Reading a nanobody interface one substitution at a time

The target is a nuclear transport factor 2 family protein from Pseudonocardia: MTDEPIRTFLDALHSGDPERMQAVLADDVVLNSPILDDPIIGSGPATAVLGLLSSIIDDLTFGEVLTGEVHVAVHLTGTVDAHPIEAVDHLEFDPAGRVRTMTVLARPLAAVVALQNRLAPTLGAPALALVPEGAGGAGASA

The starting binder is a nanobody (VHH) of 114 residues: QVQLQESGGGLVQAGGSLRLSCAASGSISSSDAMGWYRQAPGKQREFVAISFSETTELAGSVKGRFTISRDNAKNTVYLQMNSLEPEDTAVYYCNVIKGDDLYWGQGTQVTVSA

Structure prediction before any mutation:
């Protein structure tokens, strides 16, 4: 219920410092990305991915914090390759005040695609292009 | 346990270039994150660059001037620093995240004179 673990996590994420970030994550933290089905598990891999995200997302700004009985939701905004992005970090803390689970929910689709394309080789996800249905290859038949 | 050895620091005039190297003892794979951080006197340590898998990112203040690369066969990460400015003066530290362990080098001094 106290705000101190939340503030410590947000400060670590904003700093981009891997030592501070790993210190606020449980050893067996589970990070669910808005991109992959499978989670990223462990404080080291999670620290590395969150470090990349802190660099990829420009003007990262934290907004409203919503506190439930077990979970915390933090609204955030920024830009990825000039695409405005809006996200919620859904967090569960362990008794020591470290993040045990983290699920990132993000919008809109174009910004999530831009984010996926910056992280594609790290996450093992393909790069994507958004193409309106039926618009493909208008000049390709030549 | 991984040990890191930075090299390539020194004194350079503004507008000049330096290439920093960080060699790791033992095997480093693409799944290990390697990065550069710097600390100027009286300031907190700040992020400069990271390489993780095939993704690289640079701090906004150095984009367009610095480049990070790695040679996995040599367990080495490089920082190419071009168009150096006096504000780039700092001790530069190499960092590696391998599994759940963080490793830091001893640092190499970069001094950019006006």
């Amino acid at each position: 219920m106290t705000d101190e673990p939340i503030r410590t996590f947000l400060d670590a994420l904003h700093s981009g410092d891997p030592e501070r970030m790993q210190a606020v994550l449980a050893d067996d933290v589970v990070l669910n990305s808005p991109i992959l089905d499978d989670p990223i598990i462990g404080s080291g891999p999670a620290t590395a991915v969150l470090g990349l995200l802190s660099s990829i997302i420009d003007d990262l700004t934290f907004g409203e914090v919503l506190t439930g009985e077990v979970h915390v939701a933090v609204h955030l905004t920024g830009t990825v390759d000039a695409h405005p992005i809006e996200a919620v970090d859904h967090l569960e803390f362990d008794p020591a005040g470290r993040v045990r689970t983290m699920t990132v929910l993000a919008r809109p689709l174009a910004a999530v695609v831009a984010l996926q394309n910056r992280l594609a080789p790290t996450l093992g996800a393909p790069a994507l292009a958004l193409v309106p249905e039926g618009a493909g290859g208008a000049g390709a038949s030549a | 346990q991984v040990q890191l050895q930075e090299s390539g620091g020194g004194l350079v005039q503004a507008g000049g270039s330096l290439r920093l190297s960080c060699a790791a003892s033992g095997s480093i794979s693409s799944s290990d994150a390697m990065g550069w951080y710097r600390q100027a006197p009286g300031k907190q340590r700040e992020f400069v660059a990271i390489s993780f898998s095939e993704t690289t990112e640079l701090a906004g203040s150095v984009k367009g001037r610095f480049t990070i690369s790695r040679d996995n066969a040599k367990n080495t990460v490089y920082l190419q620093m071009n168009s150096l400015e006096p504000e780039d003066t700092a001790v530069y530290y190499c960092n590696v995240i391998k599994g759940d362990d963080l490793y830091w080098g001893q640092g190499t001094q970069v001094t950019v004179s006006a």

The site is largely helical. At one end, target Pro18 meets binder Tyr37, Leu102 and Trp104, while target Asp17 and Glu19 form salt bridges with binder Arg45. The binder's CDR3 loop covers target Gln22 and the stretch from Ser43 to Ala48. Its CDR2 loop reaches from target Ala48, Leu52 and Ile56 across to Arg118, Pro121 and Thr122. Numbering is sequential along each chain and follows no antibody scheme.

All structures and outcomes here are computed predictions, with no experimental measurement behind them. Each step modifies the best design so far, called the reference, and is compared with it.

Step 1 is p.Glu57Tyr in CDR2. The glutamate forms a salt bridge with target Arg118 and rests against Leu52, Ser55 and Ile56. Predicted binding deteriorates sharply, and the variant has no reliable placement on the target. Tyrosine removes the negative charge and adds a rigid ring, either of which could be responsible.

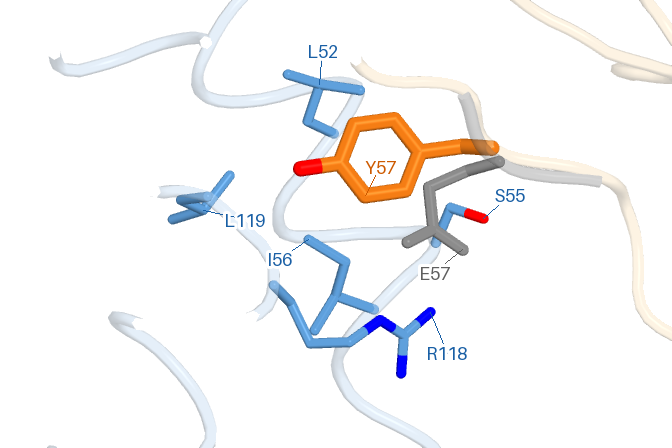
The p.Glu57Tyr variant is overlaid on the reference pose, with the old side chain gray, the new one orange, and target Leu52, Ser55, Ile56, Arg118 and Leu119 blue. The close-ups each come from a single predicted structure, whose polar contacts are dashed; some don't hold up in repeat predictions, and the text doesn't count them.

Step 2 is p.Leu102Glu in CDR3, where leucine contacts target Pro18, Glu19 and Gln22. The prediction is a large regression from the reference, with no trustworthy bound arrangement. A likely cause is that a hydrophobic contact gives way to a carboxylate beside the target's already negative Glu19.

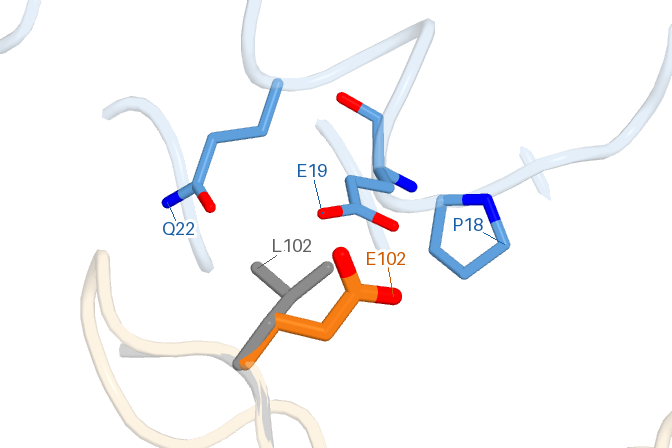
The p.Leu102Glu variant is overlaid on the reference pose beside target Pro18, Glu19 and Gln22.

Step 3, p.Asp101Gly, changes a CDR3 residue that only grazes target Gln22. The modelled interaction loses much of its strength, and its geometry becomes uncertain. So faint a contact does not explain the loss. Glycine may instead loosen the loop that positions binder Asp100 and Leu102.

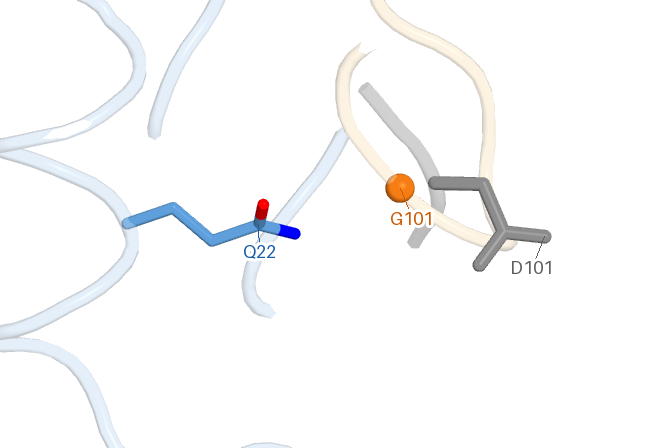
The p.Asp101Gly variant is overlaid on the reference pose near target Gln22.

Step 4 is p.Asn95Val/p.Asp100Leu, both in CDR3. Asn95 hardly reaches target Pro18. Asp100 hydrogen-bonds to the backbone of target Ser43 and Gly44, and through its own backbone to target Gln22. Binding drops steeply, per the model, and no convincing complex emerges. Leucine's side chain cannot form hydrogen bonds, which makes it a suspect, but the two effects cannot be separated.

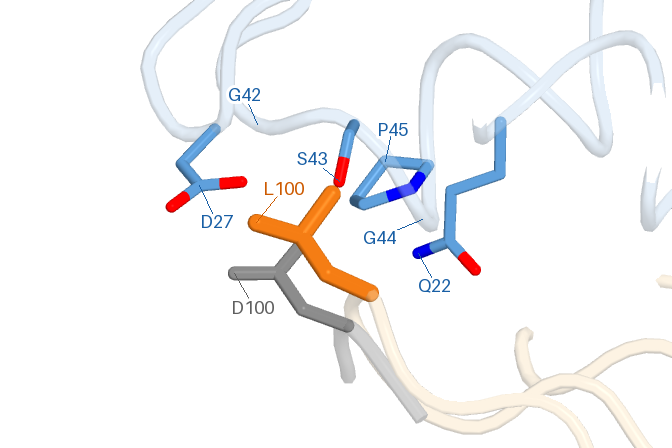
The p.Asp100Leu substitution is overlaid on the reference pose among target Gln22, Asp27 and Gly42 to Pro45.

Step 5 is p.Ser53Gly in CDR2, where serine lies against target Thr122. Set against the reference, the variant is a stronger predicted binder, and it becomes the new reference. Gly53 merely brushes that threonine, but the backbone of binder Thr55 gains a hydrogen bond to it. Glycine's conformational freedom may let the turn settle more favorably.

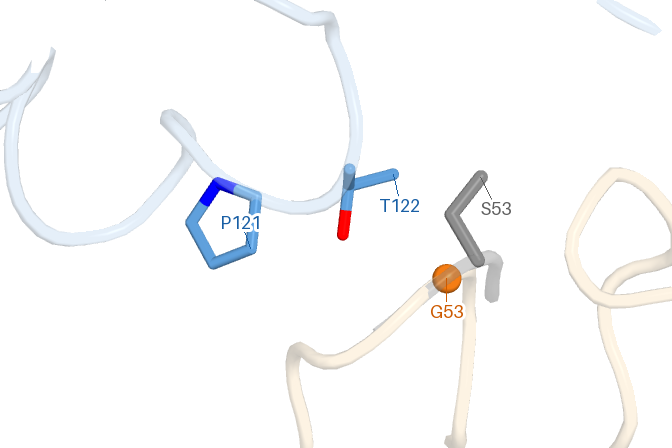
The p.Ser53Gly substitution is shown with target Pro121 and Thr122.

Step 6, p.Gly99Tyr, replaces a CDR3 glycine in light contact with target Gly44 and Pro45. Predicted binding deteriorates greatly. The tyrosine meets target Gly42 and Pro45 and makes a backbone-to-backbone hydrogen bond with Gly44. However, binder Asp100 loses its bond to target Gly44, binder Ile97 leaves target Ala48, and binder Glu57 leaves target Ser55. The ring apparently earns its contacts by disturbing others.

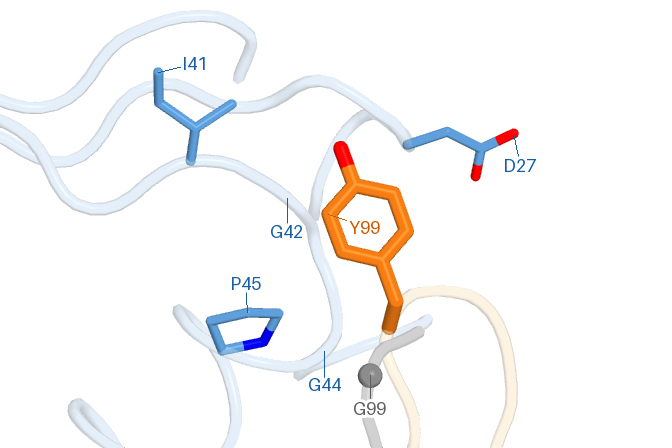
The p.Gly99Tyr substitution is shown with target Asp27, Ile41, Gly42, Gly44 and Pro45.

Step 7 is p.Leu102Phe. In the current reference, this CDR3 leucine touches target Pro18 and Glu19. The computed result is a severe regression, without a dependable pose. Since both glutamate and phenylalanine fare badly, the position probably needs leucine's size and shape as well as its hydrophobicity.

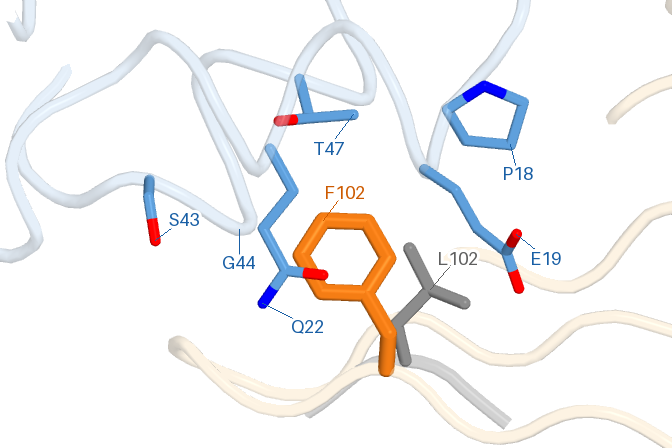
The p.Leu102Phe substitution is shown with target Pro18, Glu19, Gln22, Ser43, Gly44 and Thr47.

Step 8 is p.Ala33Gly in CDR1, where alanine just reaches target Ala48. The predicted interaction loses a great deal of strength, and the binder cannot be placed with confidence. The direct contact offers little explanation, though the methyl group may help support the neighboring loops.

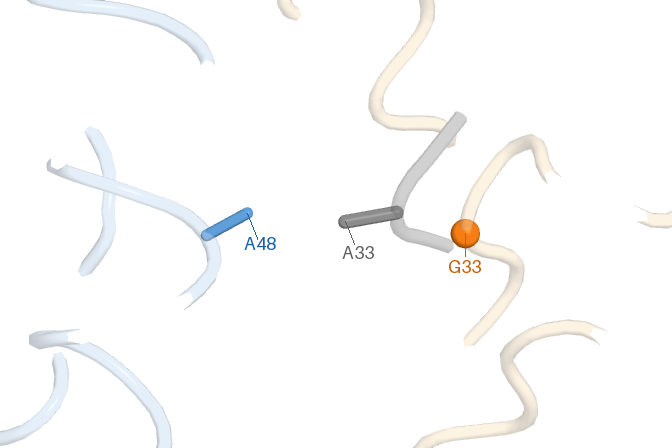
The p.Ala33Gly substitution is shown with target Ala48.

Step 9, p.Gly99Leu, returns to the CDR3 glycine that skims target Gly44 and Pro45. Modelled binding drops heavily, leaving no credible pose. An aromatic and an aliphatic replacement have now both been costly, suggesting that the loop needs either glycine's small size or its unusual backbone angles.

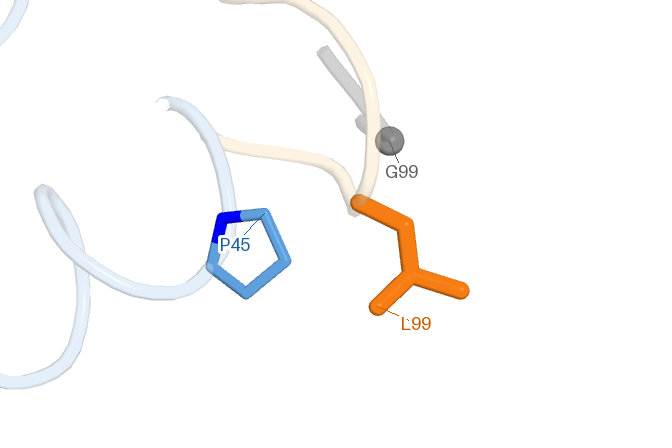
The p.Gly99Leu substitution is shown with target Pro45.

Step 10 is p.Ile50Tyr in CDR2. The isoleucine makes marginal contact with target Ala48, Leu52 and Ser55. The variant is predicted to be a roughly equivalent binder, so the reference stays. Tyr50 hydrogen-bonds to the backbone of target Ala48 and lies against Gly51 and Leu52, while binder Glu57 loses contact with that leucine. Gains and losses plausibly cancel.

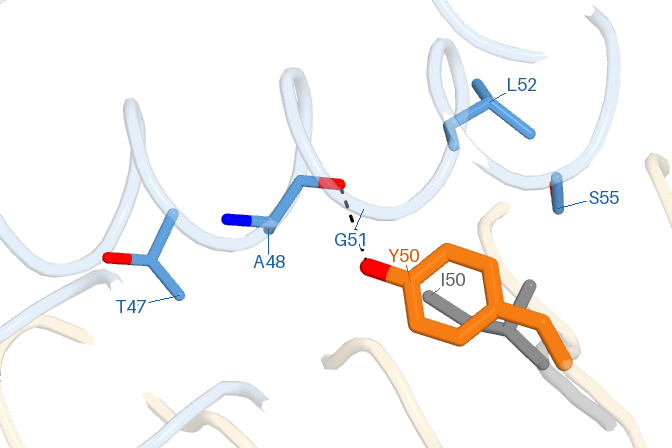
The p.Ile50Tyr substitution is shown with target Thr47, Ala48, Gly51, Leu52 and Ser55.

Step 11 is p.Gly53Leu, at the CDR2 glycine that brushes target Thr122. Predicted binding deteriorates. Leucine makes fuller contact with the threonine, and the backbone of binder Leu58 gains a hydrogen bond to target Ser55, so the contacts do not explain the decline. Glycine's advantage over both serine and leucine points toward turn geometry.

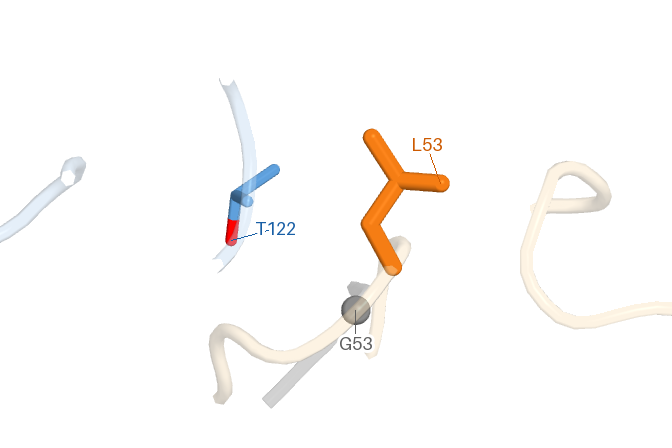
The p.Gly53Leu substitution is shown with target Thr122.

Step 12 is p.Phe52Gln in CDR2. The phenylalanine sits among target Ala48, Val49, Leu52 and Thr122, and its backbone hydrogen-bonds to that threonine. The prediction is a major regression, with no well-defined complex. A polar amide is probably a poor match for this mostly nonpolar patch.

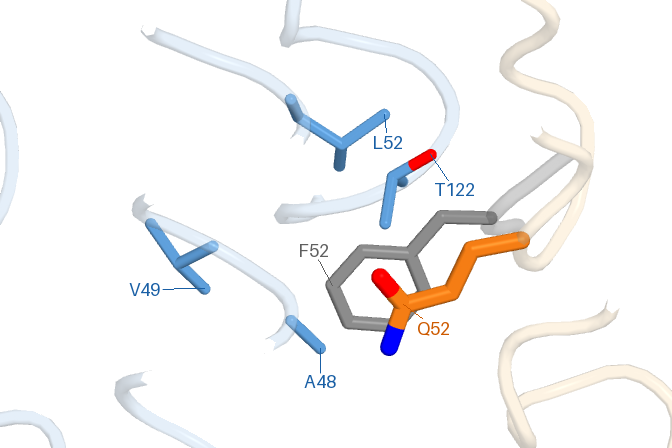
The p.Phe52Gln substitution is shown with target Ala48, Val49, Leu52 and Thr122.

Step 13 is p.Thr55Gly/p.Asp100Asn. In CDR2, Thr55 touches target Leu52 and hydrogen-bonds to target Thr122 and the Arg118 backbone. In CDR3, Asp100 bonds to target Gln22 and the Gly44 backbone. The modelled interaction gains strength, and both substitutions are carried forward.

Asn100 keeps the aspartate's bonds and adds others to the backbone of target Asp27 and Ser43. Gly55 only grazes target Pro121 and Thr122, but binder Glu54 gains a backbone-to-backbone bond with the proline. Unlike a carboxylate, an amide can donate hydrogen bonds, and it brings no negative charge toward target Asp27. Glycine may meanwhile relax the CDR2 turn. Either change, or both, could account for the gain.

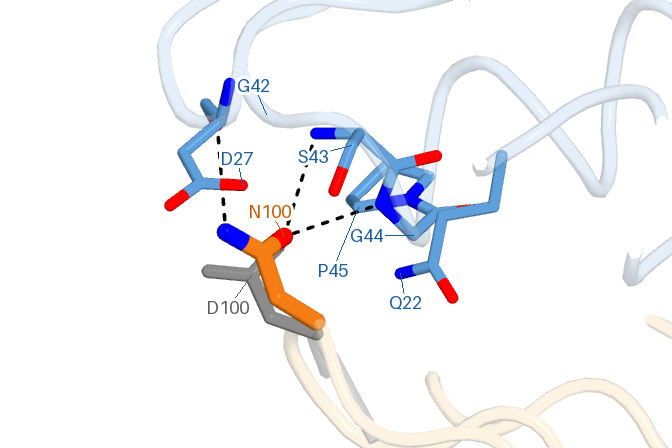
The p.Asp100Asn substitution is shown with target Gln22, Asp27 and Gly42 to Pro45.

Step 14 is p.Phe52Leu. In the current reference, this CDR2 ring packs only against target Ala48. Binding rises, per the model, and the variant becomes the reference. The new leucine leans on target Thr122 instead. Taken with the glutamine result, this suggests a need for a hydrophobic side chain, with a smaller one perhaps fitting the altered loop better.

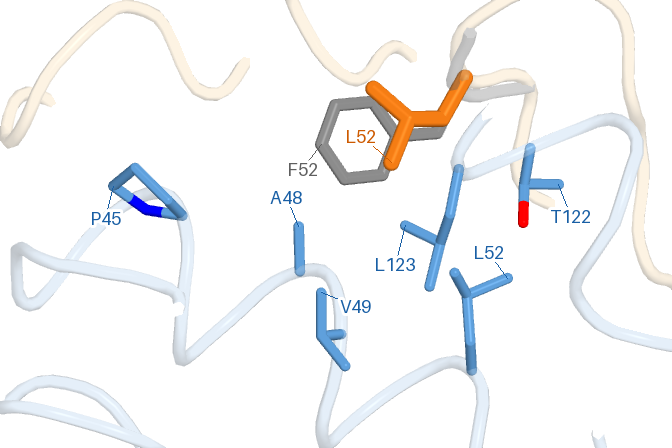
The p.Phe52Leu substitution is shown with target Pro45, Ala48, Val49, Leu52, Thr122 and Leu123.

Step 15 is p.Glu54His/p.Gly55Leu. Both CDR2 residues make backbone-to-backbone hydrogen bonds with target Pro121. The variant is a far weaker predicted binder than the reference. Those bonds disappear, and His54 scarcely meets the proline. Leu55 contacts target Leu52 and Thr122, and the binder backbone at 52 and 55 now bonds to that threonine. The loop seems to shift into a less favorable arrangement, though neither substitution can be blamed alone.

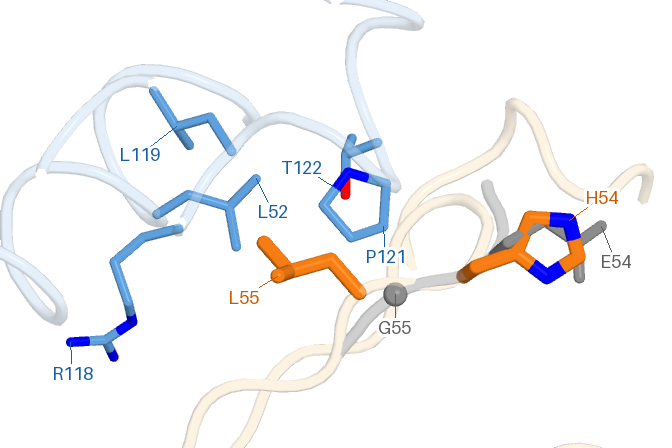
The p.Glu54His/p.Gly55Leu substitutions are shown with target Leu52, Arg118, Leu119, Pro121 and Thr122.

Step 16 is p.Leu52Thr/p.Asn100Trp. Binder Leu52 rests on target Thr122, while binder Asn100 hydrogen-bonds to target Gln22, Asp27, Ser43 and Gly44 and also touches Gly42. Predicted binding deteriorates drastically, and no reliable pose remains. Threonine offers less nonpolar surface, and tryptophan is unlikely to reproduce a compact amide's bonding, so either may contribute.

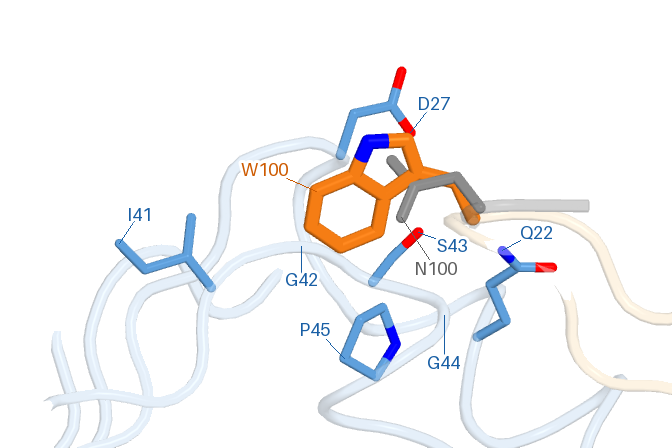
The p.Asn100Trp substitution is overlaid on the reference pose among target Gln22, Asp27 and Ile41 to Pro45.

Step 17 is p.Asn95Tyr/p.Asp101Thr. These CDR3 residues lightly touch target Pro18 and Gln22, respectively. The computed outcome is a regression from the reference. Tyr95 lies against target Pro18, Thr101 remains peripheral, and binder Tyr37 gains a hydrogen bond to the target's Gly16 backbone. Binder Leu102, however, loses contact with target Gln22. A disturbance of CDR3 by either substitution may outweigh the additions.

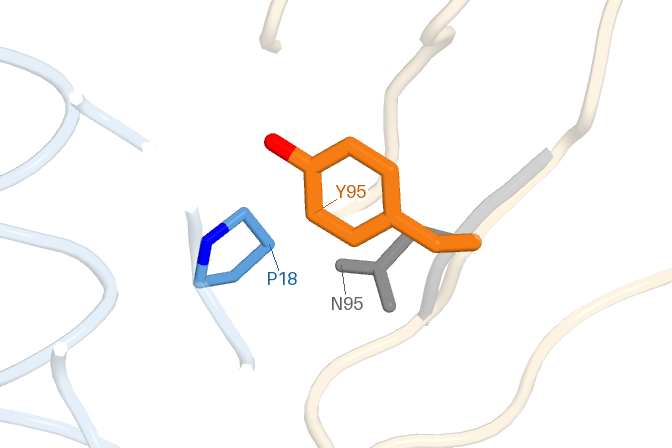
The p.Asn95Tyr substitution is shown with target Pro18.

Step 18 is p.Gly55Asn/p.Ile97Ser. Gly55 in CDR2 bonds to the backbone of target Pro121, and Ile97 in CDR3 covers target Gly44, Thr47 and Ala48. The predicted interaction loses strength by a wide margin, and the binder's placement is uncertain. Serine probably gives up hydrophobic packing and asparagine may constrain the turn, but their shares are unknown.

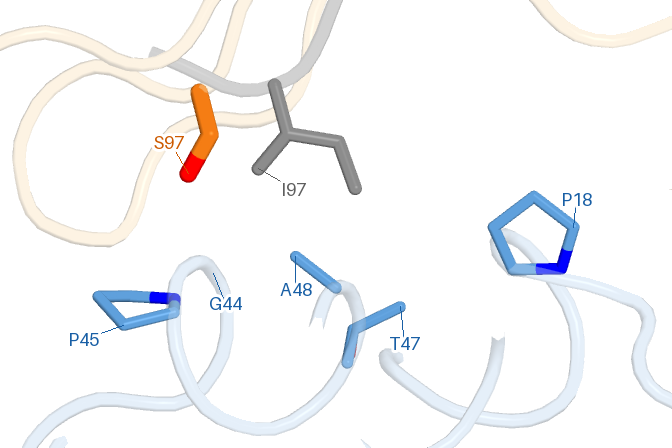
The p.Ile97Ser substitution is overlaid on the reference pose near target Pro18, Gly44, Pro45, Thr47 and Ala48.

The best design overall comes from step 14 and carries p.Phe52Leu/p.Ser53Gly/p.Thr55Gly/p.Asp100Asn. It is predicted to bind far better than the starting nanobody, with a confidently modelled interface. Its sequence is: QVQLQESGGGLVQAGGSLRLSCAASGSISSSDAMGWYRQAPGKQREFVAISLGEGTELAGSVKGRFTISRDNAKNTVYLQMNSLEPEDTAVYYCNVIKGNDLYWGQGTQVTVSA

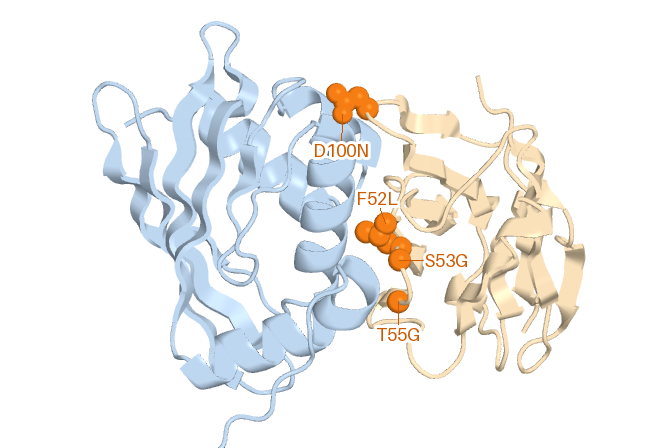
The whole final complex shows the target in pale blue and the binder in pale orange, with side chains that differ from the start as orange spheres.

For this target, the predictions favor moderately sized hydrophobic side chains at the packing positions: binder Leu52 against target Thr122, binder Leu102 against target Pro18, Glu19 and Gln22, and probably binder Ile97 over target Gly44, Thr47 and Ala48. Binder position 50 accepts isoleucine or tyrosine. In the framework, Tyr37 and Trp104 cover target Pro18, Phe47 meets target Ser55, and Arg45 pairs with target Asp17 and Glu19, although no step tests these residues.

Among polar contacts, the predictions favor binder Glu57 opposite target Arg118, and binder Asn100 against the target backbone at Asp27, Ser43 and Gly44. They also favor glycine at binder positions 53, 55 and 99, with the CDR2 backbone bonding to target Pro121. The gain from Gly55 and Asn100 is seen only for the pair.

The predictions argue against bulk at those glycines, polar replacements for the hydrophobic contacts, and aromatic rings at binder positions 57 and 102. They also disfavor glycine in place of binder Ala33 or Asp101, although both hardly touch the target. On this site, a new contact appears to help only when the loop keeps a shape that fits.